How can a small protein grip a surface where alanines and leucines lie among charged side chains? Nonpolar groups gain from burial only if they fit, while charges give up water reluctantly. This is the problem posed by a largely helical site on a prevent-host-death family protein from Thermomonosporaceae.

Target: MKVFPFSTLARERNEVFAELDATDVLLERRDAENVWLVRDERYQAARSALLTLARSMSIVARANRALAEEALAEDLPWLTWLPEQERLQCVRELLAHLLAGADTGELLPYARARRSWTSTALAWSDPETVRVLSDPFDGTGGRPIDDMP

Starting design, a 68-residue minibinder: MSEEEQLYELMKQLVEDMKKLAPGEGTEYFEELEKKIEQAEEDGDEESLEAYFAELFIFFKAWLRANR

The two are predicted to dock like this:
């Protein structure tokens, strides 16, 4: 990939588009989310490949749910840091998002959930954090921050 | 459509996507793999089809790692 400041698009757009012929372009923004420029054919191919693999998992899950969960978990090595209850919940939620993405063509919910669970697993990997999360005075016992009414 | 037919259609789509994701000489590799997949389906060679599907999966995972 090639990286430019976002302002390069306004000032030297021919340079940015010349790079798109060879590689994807990342535009960096100071106070906002970065923006990718990707040729349409490459974007559609990557999206199609992801959905194709998600649909394959759906076929496997209909035949053998446990196998589908095991296959998904193989790509999530950080699961070992989660307590067993959270591990089981994580795999079930991620598989559900993946299968819904295969049906709807929308995989962003899967990506957000995976990122959130990765952060949770990292927190559990730290002994000091585990001690805090297990403290009854915290009242949060390994739950995401926004679970309080 | 049967599950086997669904998986075969998905493999064909995946090969097409890999051709577009693989720059330069990598396209020729997937064109040859496509022919092998078609031949294995015609021959009823399920073992080879499974091996080719695993190969496509490995390439896409490697592509994702390189483009994260």
């Amino acid at each position: 990939m090639k990286v430019f400041p976002f302002s390069t698009l306004a000032r030297e757009r021919n340079e940015v588009f010349a790079e798109l012929d060879a590689t994807d372009v990342l535009l960096e923004r100071r106070d906002a989310e970065n923006v990718w420029l990707v040729r349409d054919e490459r974007y559609q191919a990557a999206r199609s490949a992801l959905l194709t693999l998600a649909r394959s998992m759906s076929i496997v899950a209909r035949a053998n749910r446990a196998l589908a969960e095991e296959a998904l978990a193989e790509d999530l090595p950080w699961l070992t840091w989660l307590p067993e209850q959270e591990r089981l919940q994580c795999v079930r939620e991620l598989l559900a998002h993946l299968l819904a993405g295969a049906d709807t063509g929308e995989l962003l919910p899967y990506a957000r959930a995976r990122r959130s669970w990765t952060s949770t697993a990292l927190a559990w990997s730290d002994p000091e954090t585990v001690r805090v999360l297990s403290d009854p005075f915290d009242g949060t016992g390994g739950r995401p921050i926004d679970d309080m009414p | 459509m049967s599950e086997e037919e669904q998986l075969y259609e998905l493999m064909k789509q995946l090969v097409e996507d890999m051709k577009k994701l693989a720059p330069g000489e990598g396209t020729e590799y997937f064109e040859e793999l496509e022919k092998k997949i078609e031949q294995a389906e015609e021959d009823g060679d399920e073992e080879s089809l499974e091996a080719y599907f695993a190969e496509l999966f490995i390439f896409f995972k490697a592509w994702l790692r390189a483009n994260r």

All structures and binding effects here come from computation, not measurement. The starting design has no reliably predicted position on the target. Each candidate modifies the best design so far, and substitutions always refer to the binder.

## Candidate 1

K20I+T27K+F60L changes one residue in each of the three helices, none with established contacts. It is predicted to be binding-neutral and is not kept. The binder's placement remains uncertain.

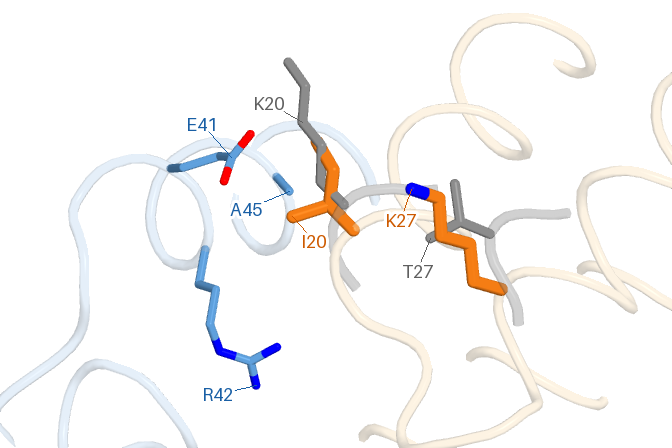
K20I and T27K near target E41, R42 and A45, with old side chains gray, new ones orange and target residues blue. Here and below, any dashes link polar atoms that lie close in one sampled model; the text goes by what most predictions agree on, which may be fewer bonds.

## Candidate 2

E3M+L21I+L64W alters helices 1 and 3, again without known contacts. Our computational screen predicts weaker binding. With neither design reliably placed, no contact explains why.

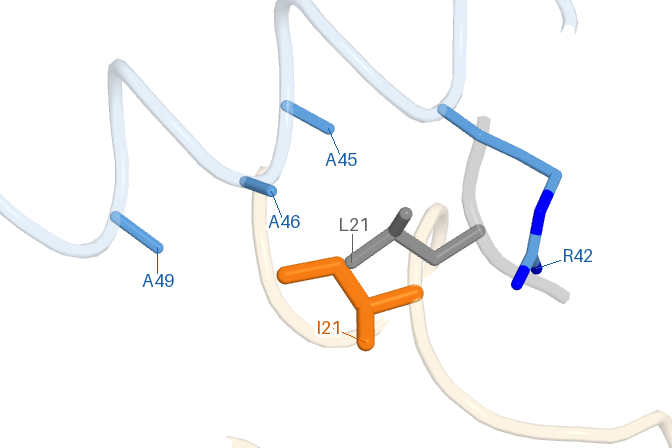
L21I near target R42, A45 and A46.

## Candidate 3

E50L+F60L+R65N alters helix 3 of the still unplaced binder. If tested, it should come out ahead, and this prediction makes it the best design so far.

A defined interface appears. Binder L50 meets target V60, A63 and L67, binder L60 meets target A49 and L53, and binder N65 grazes target D75. Replacing glutamate with leucine plausibly suits that first nonpolar patch, but no substitution is tested alone.

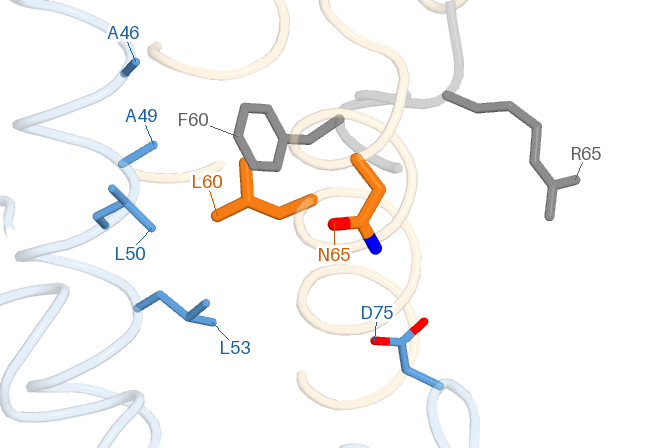
F60L and R65N with target A49, L53 and D75.

## Candidate 4

Q6R+I58K replaces a glutamine grazing target I59 and an isoleucine against target E74. It is binding-neutral in the model and is dropped. The new residues keep the same neighbours, and the lysine forms no salt bridge: a nearby opposite charge does not guarantee one.

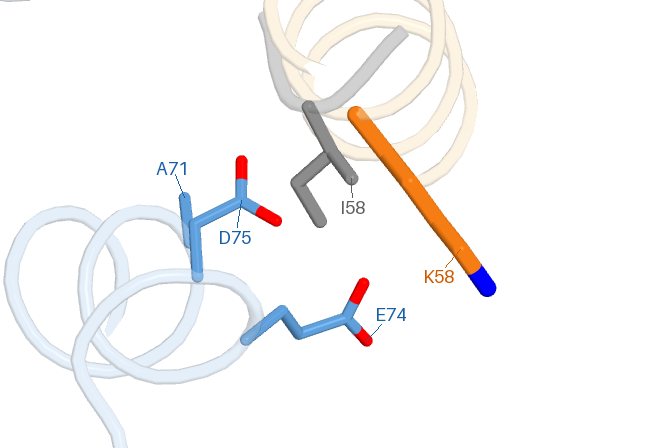
I58K beside target A71, E74 and D75.

## Candidate 5

L21F+A51G+I58V changes residues that respectively meet target A45 and A46, brush L67, and rest on E74. The screen predicts weaker binding, and the placement becomes uncertain. Glycine may destabilize helix 3, though its effect is not isolated.

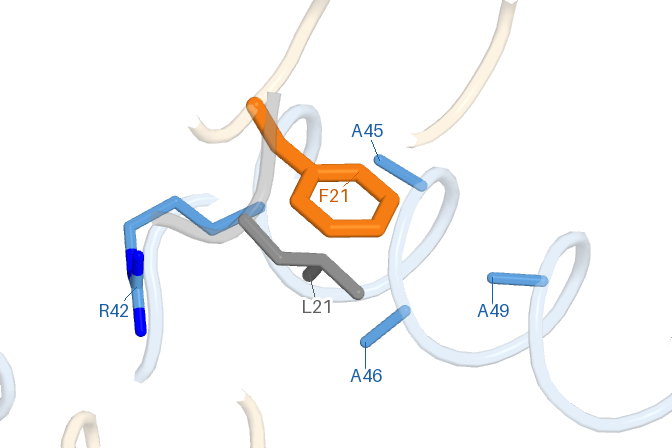
L21F near target R42, A45 and A46.

## Candidate 6

L60M+K61M replaces a helix 3 leucine against target A49 and L53, and a lysine salt-bridged to target D75. If tested, it is expected to finish far ahead, and it becomes the best design so far.

Binder M60 retains target L53, while binder M61 lies against target L50, L53 and D75. Binder I58 now reaches target A71, binder L64 reaches target A46, and binder N65 hydrogen-bonds to target D75. Flexible, nonpolar methionines probably cover the target leucines well enough to outweigh the lost salt bridge, though the pair must share the credit.

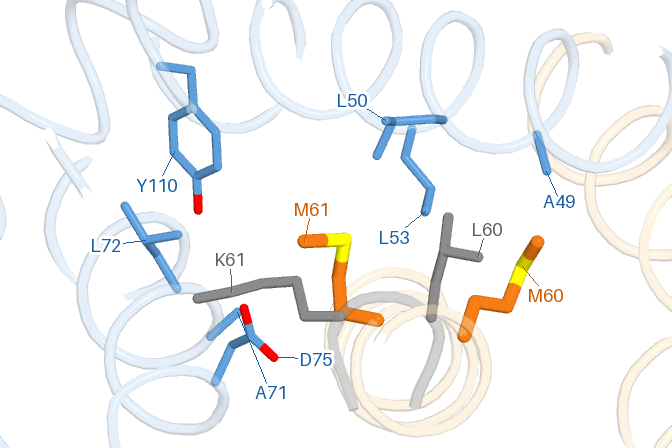
L60M+K61M with target L50, L53 and D75.

## Candidate 7

L21Y+I58L replaces a leucine that touches target A45 and A46 and has a backbone hydrogen bond to R42, plus an isoleucine against target A71 and E74. It is a predicted loss for binding. Of those partners, tyrosine keeps only A45 and leucine only E74, suggesting a poorer fit despite new contacts elsewhere.

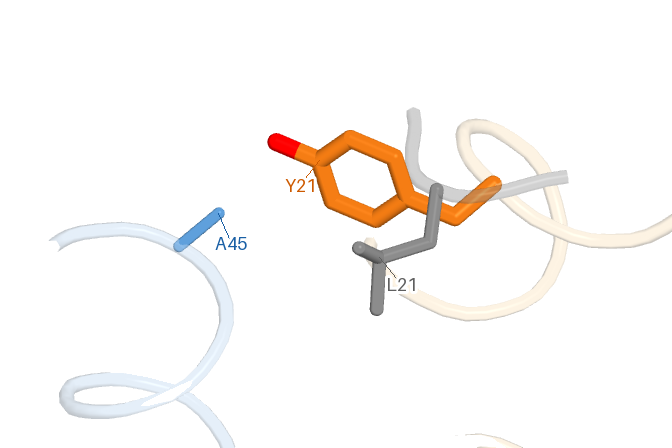
L21Y near target A45, with the old binder laid onto the new pose.

## Candidate 8

L7A+F57W shrinks a leucine against target S56, I59 and V60, and enlarges a phenylalanine among target L53, M57, A71, L72 and L98. The screen predicts much weaker binding, with no dependable placement. Alanine may leave a gap, and tryptophan may overfill the pocket.

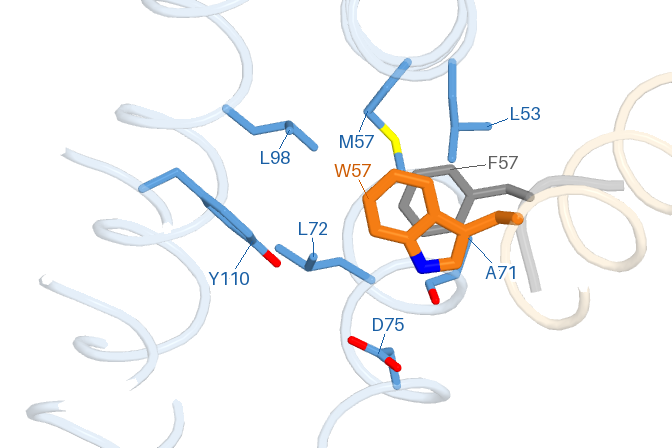
F57W among target L53, M57, A71, L72 and L98.

## Candidate 9

E3Y+L10T+L64S replaces a glutamate paired with target R62, a leucine across target T52, R55 and S56, and another against target A46. If tested, it is expected to fall far behind. No reliable complex emerges, possibly because a charge pair and nonpolar bulk disappear together.

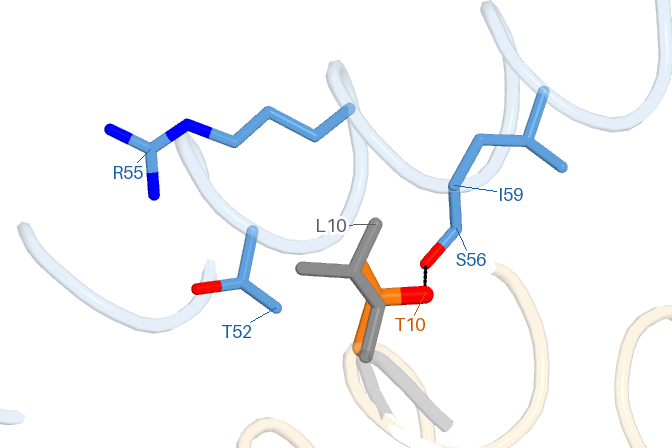
L10T near target T52, R55 and S56.

## Candidate 10

L14F+A54T enlarges a leucine against target A49, T52 and L53, and an alanine against target L67. It is a large predicted loss. Phenylalanine gives up target T52, threonine shifts to target A71, and binder M61 loses target L50. The extra bulk may prevent the helices from seating closely.

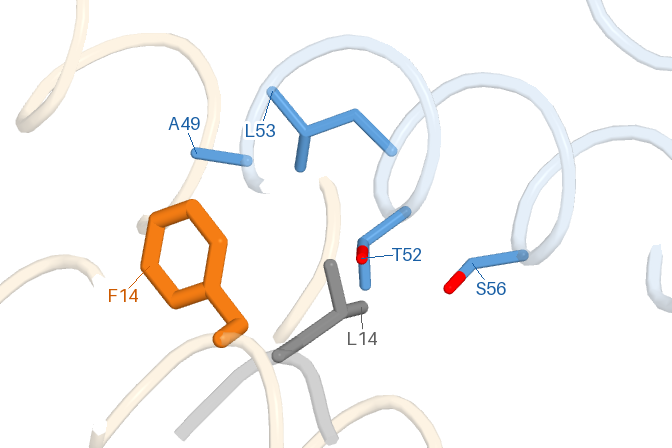
L14F beside target A49, T52 and L53.

## Candidate 11

L14Y+M60E changes two residues that both touch target L53. Our screen predicts greatly weakened binding, and the binder can no longer be placed with confidence. Burying a hydroxyl and a carboxylate near leucine would plausibly cost hydration without supplying polar partners.

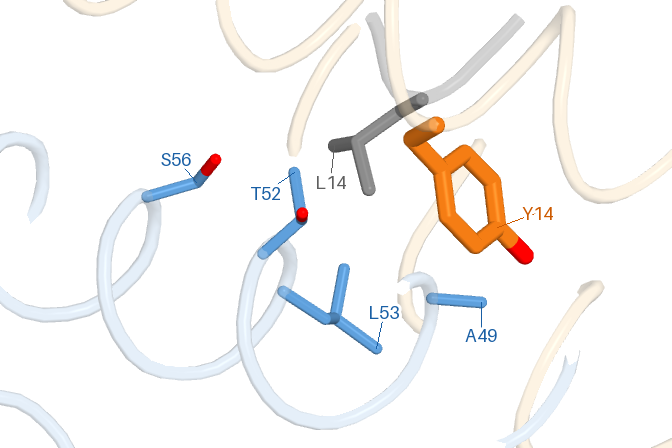
L14Y near target A49, T52 and L53.

## Candidate 12

Q13N+L50F+R68Q changes residues that respectively touch target T52, cover V60 and A63, and graze W36. In a test, it is expected to trail the best design so far by a wide margin.

Phenylalanine adds target L67, but asparagine hardly reaches target T52 and glutamine has no steady partner. Binder L10, A54 and M61 also lose contacts, so a local addition may come at the expense of the wider fit.

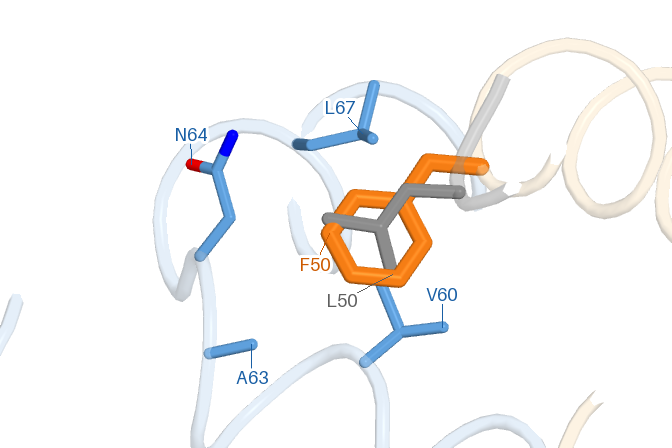
L50F beside target V60, A63 and L67.

## Candidate 13

L21Y+L50Q+N65R replaces the leucines near target A45 and V60, and the asparagine hydrogen-bonded to target D75. It is computed to be binding-neutral and is not kept.

Tyrosine retains only target A45 and glutamine only target V60. Arginine forms a salt bridge with target D75 but approaches the like charge of target R114. Gains and costs may cancel.

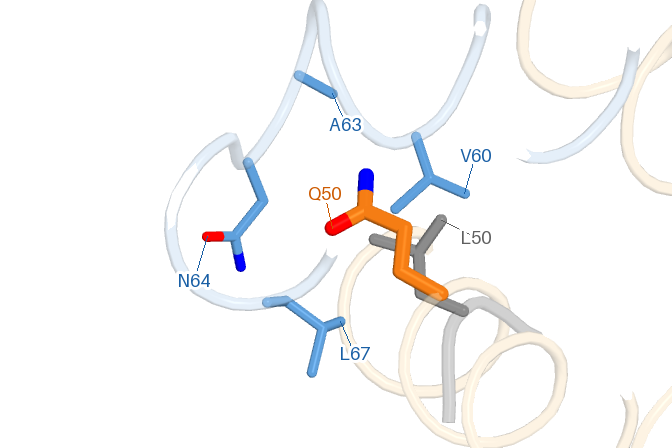
L50Q beside target V60, A63 and L67.

## Candidate 14

D17V+A54I+A62K replaces an aspartate hydrogen-bonded to target S48 and the A49 backbone, plus alanines touching target L67 and grazing D75. The screen predicts much weaker binding.

Valine touches target A45 and A49, isoleucine adds target A71, and lysine merely brushes target D75. Binder L21 also loses its hydrogen bond to target R42. The added nonpolar contact probably cannot repay the missing hydrogen bonds, and position 54 may be crowded.

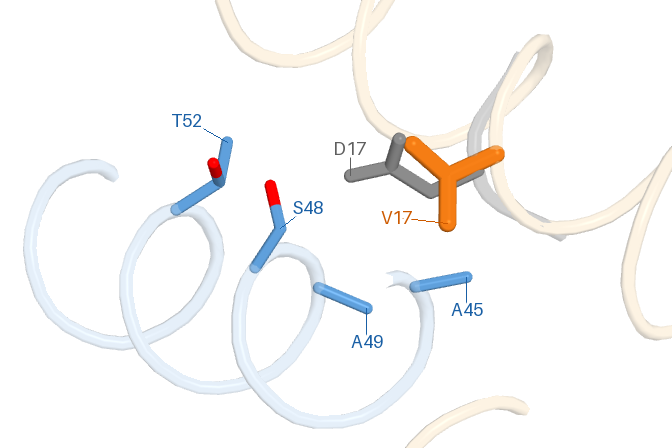
D17V near target A45, S48 and A49.

## Candidate 15

E3D+K20N shortens the glutamate paired with target R62 and replaces a lysine skimming target A45. If tested, it is expected to come out level with the best design so far, which stays. Aspartate preserves the salt bridge and touches target I59, while asparagine makes no lasting contact. Charge may matter more than length at position 3.

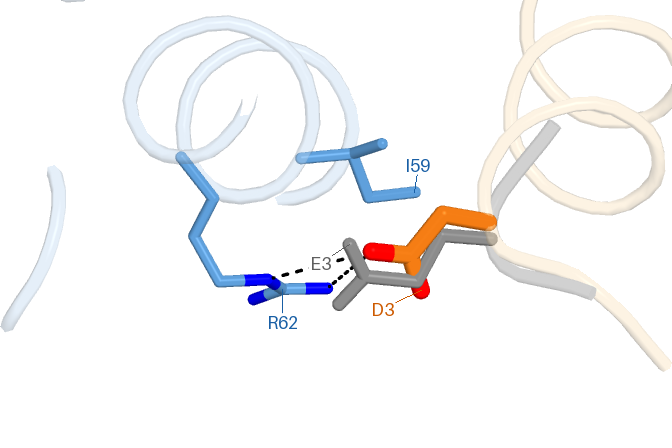
E3D beside target I59 and R62.

## Candidate 16

L10R+M60R replaces the leucine across target T52, R55 and S56 and the methionine against target L53. It is a large loss for modelled binding, leaving no trustworthy placement. Repulsion from target R55 and burial of charge are both plausible causes.

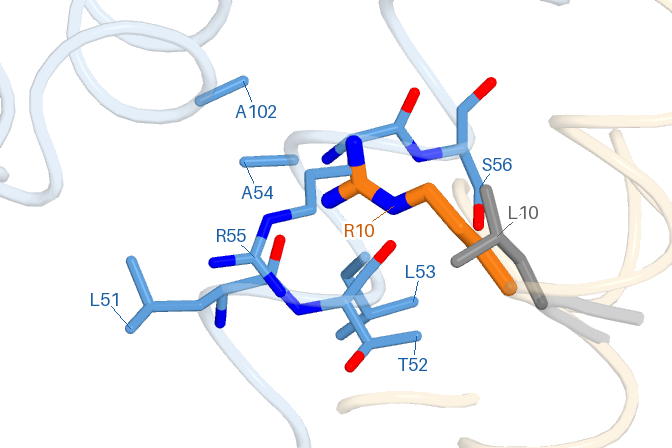
L10R near target T52, R55 and S56, with the variant laid onto the earlier design's pose.

## Candidate 17

F57Y+R68Y changes the phenylalanine in the pocket containing target L98, and the terminal arginine grazing target W36. Our screen predicts weaker binding. Binder Y57 keeps its pocket neighbours except target L98, and binder Y68 hydrogen-bonds to target R42. The nonpolar pocket may accommodate a hydroxyl poorly.

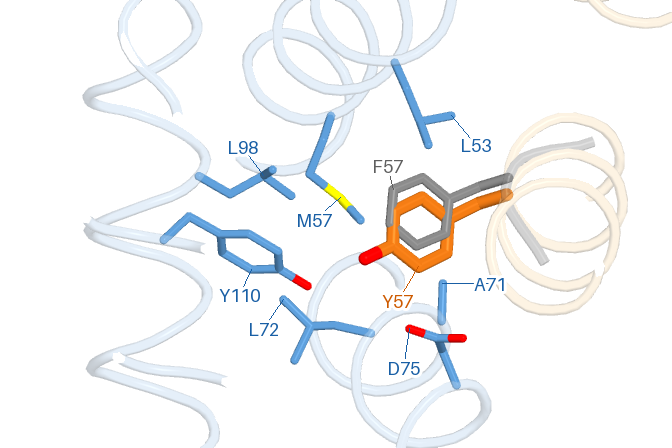
F57Y among target L53, M57, L72 and L98.

## Candidate 18

L7S+L10H+L50I replaces leucines lying along the target helix from T52 to A63. If tested, it is expected to land far behind. Isoleucine keeps target V60 and A63 and adds I59, but serine and histidine only skim the surface, suggesting that the damage lies mainly in binder helix 1.

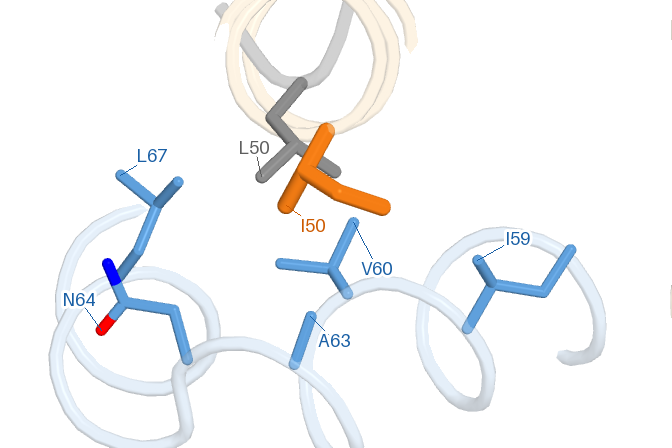
L50I beside target I59, V60 and A63.

## What the predictions favor

The best design overall is candidate 6, carrying E50L+F60M+K61M+R65N relative to the start. It is predicted to bind far better, with a confidently modelled interface.

Final sequence: MSEEEQLYELMKQLVEDMKKLAPGEGTEYFEELEKKIEQAEEDGDEESLLAYFAELFIFMMAWLNANR

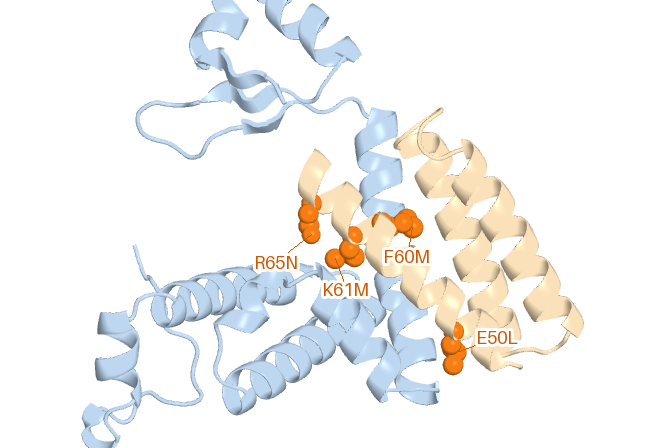
The final complex, with target pale blue, binder pale orange and side chains that differ from the start as orange spheres.

The predictions favor a closely fitted nonpolar face on binder helices 1 and 3, although grouped substitutions make each position's preference an inference. On helix 1, leucines at 7, 10, 14 and 21 follow the target helix. On helix 3, phenylalanine suits position 57, alanine 54 and isoleucine 58, while methionines at 60 and 61 cover target L53. Leucines at 50 and 64 extend this face, though glutamine at 50 is tolerated in one combination.

Polar residues are favored where they have partners: an acid at binder position 3 for target R62, aspartate at 17 for target S48 and the A49 backbone, and a hydrogen-bond donor at 65 for target D75. The predictions disfavor combinations that enlarge binder positions 14, 54 or 57, strip the leucines from 7 and 10, or put charge at 10 or 60.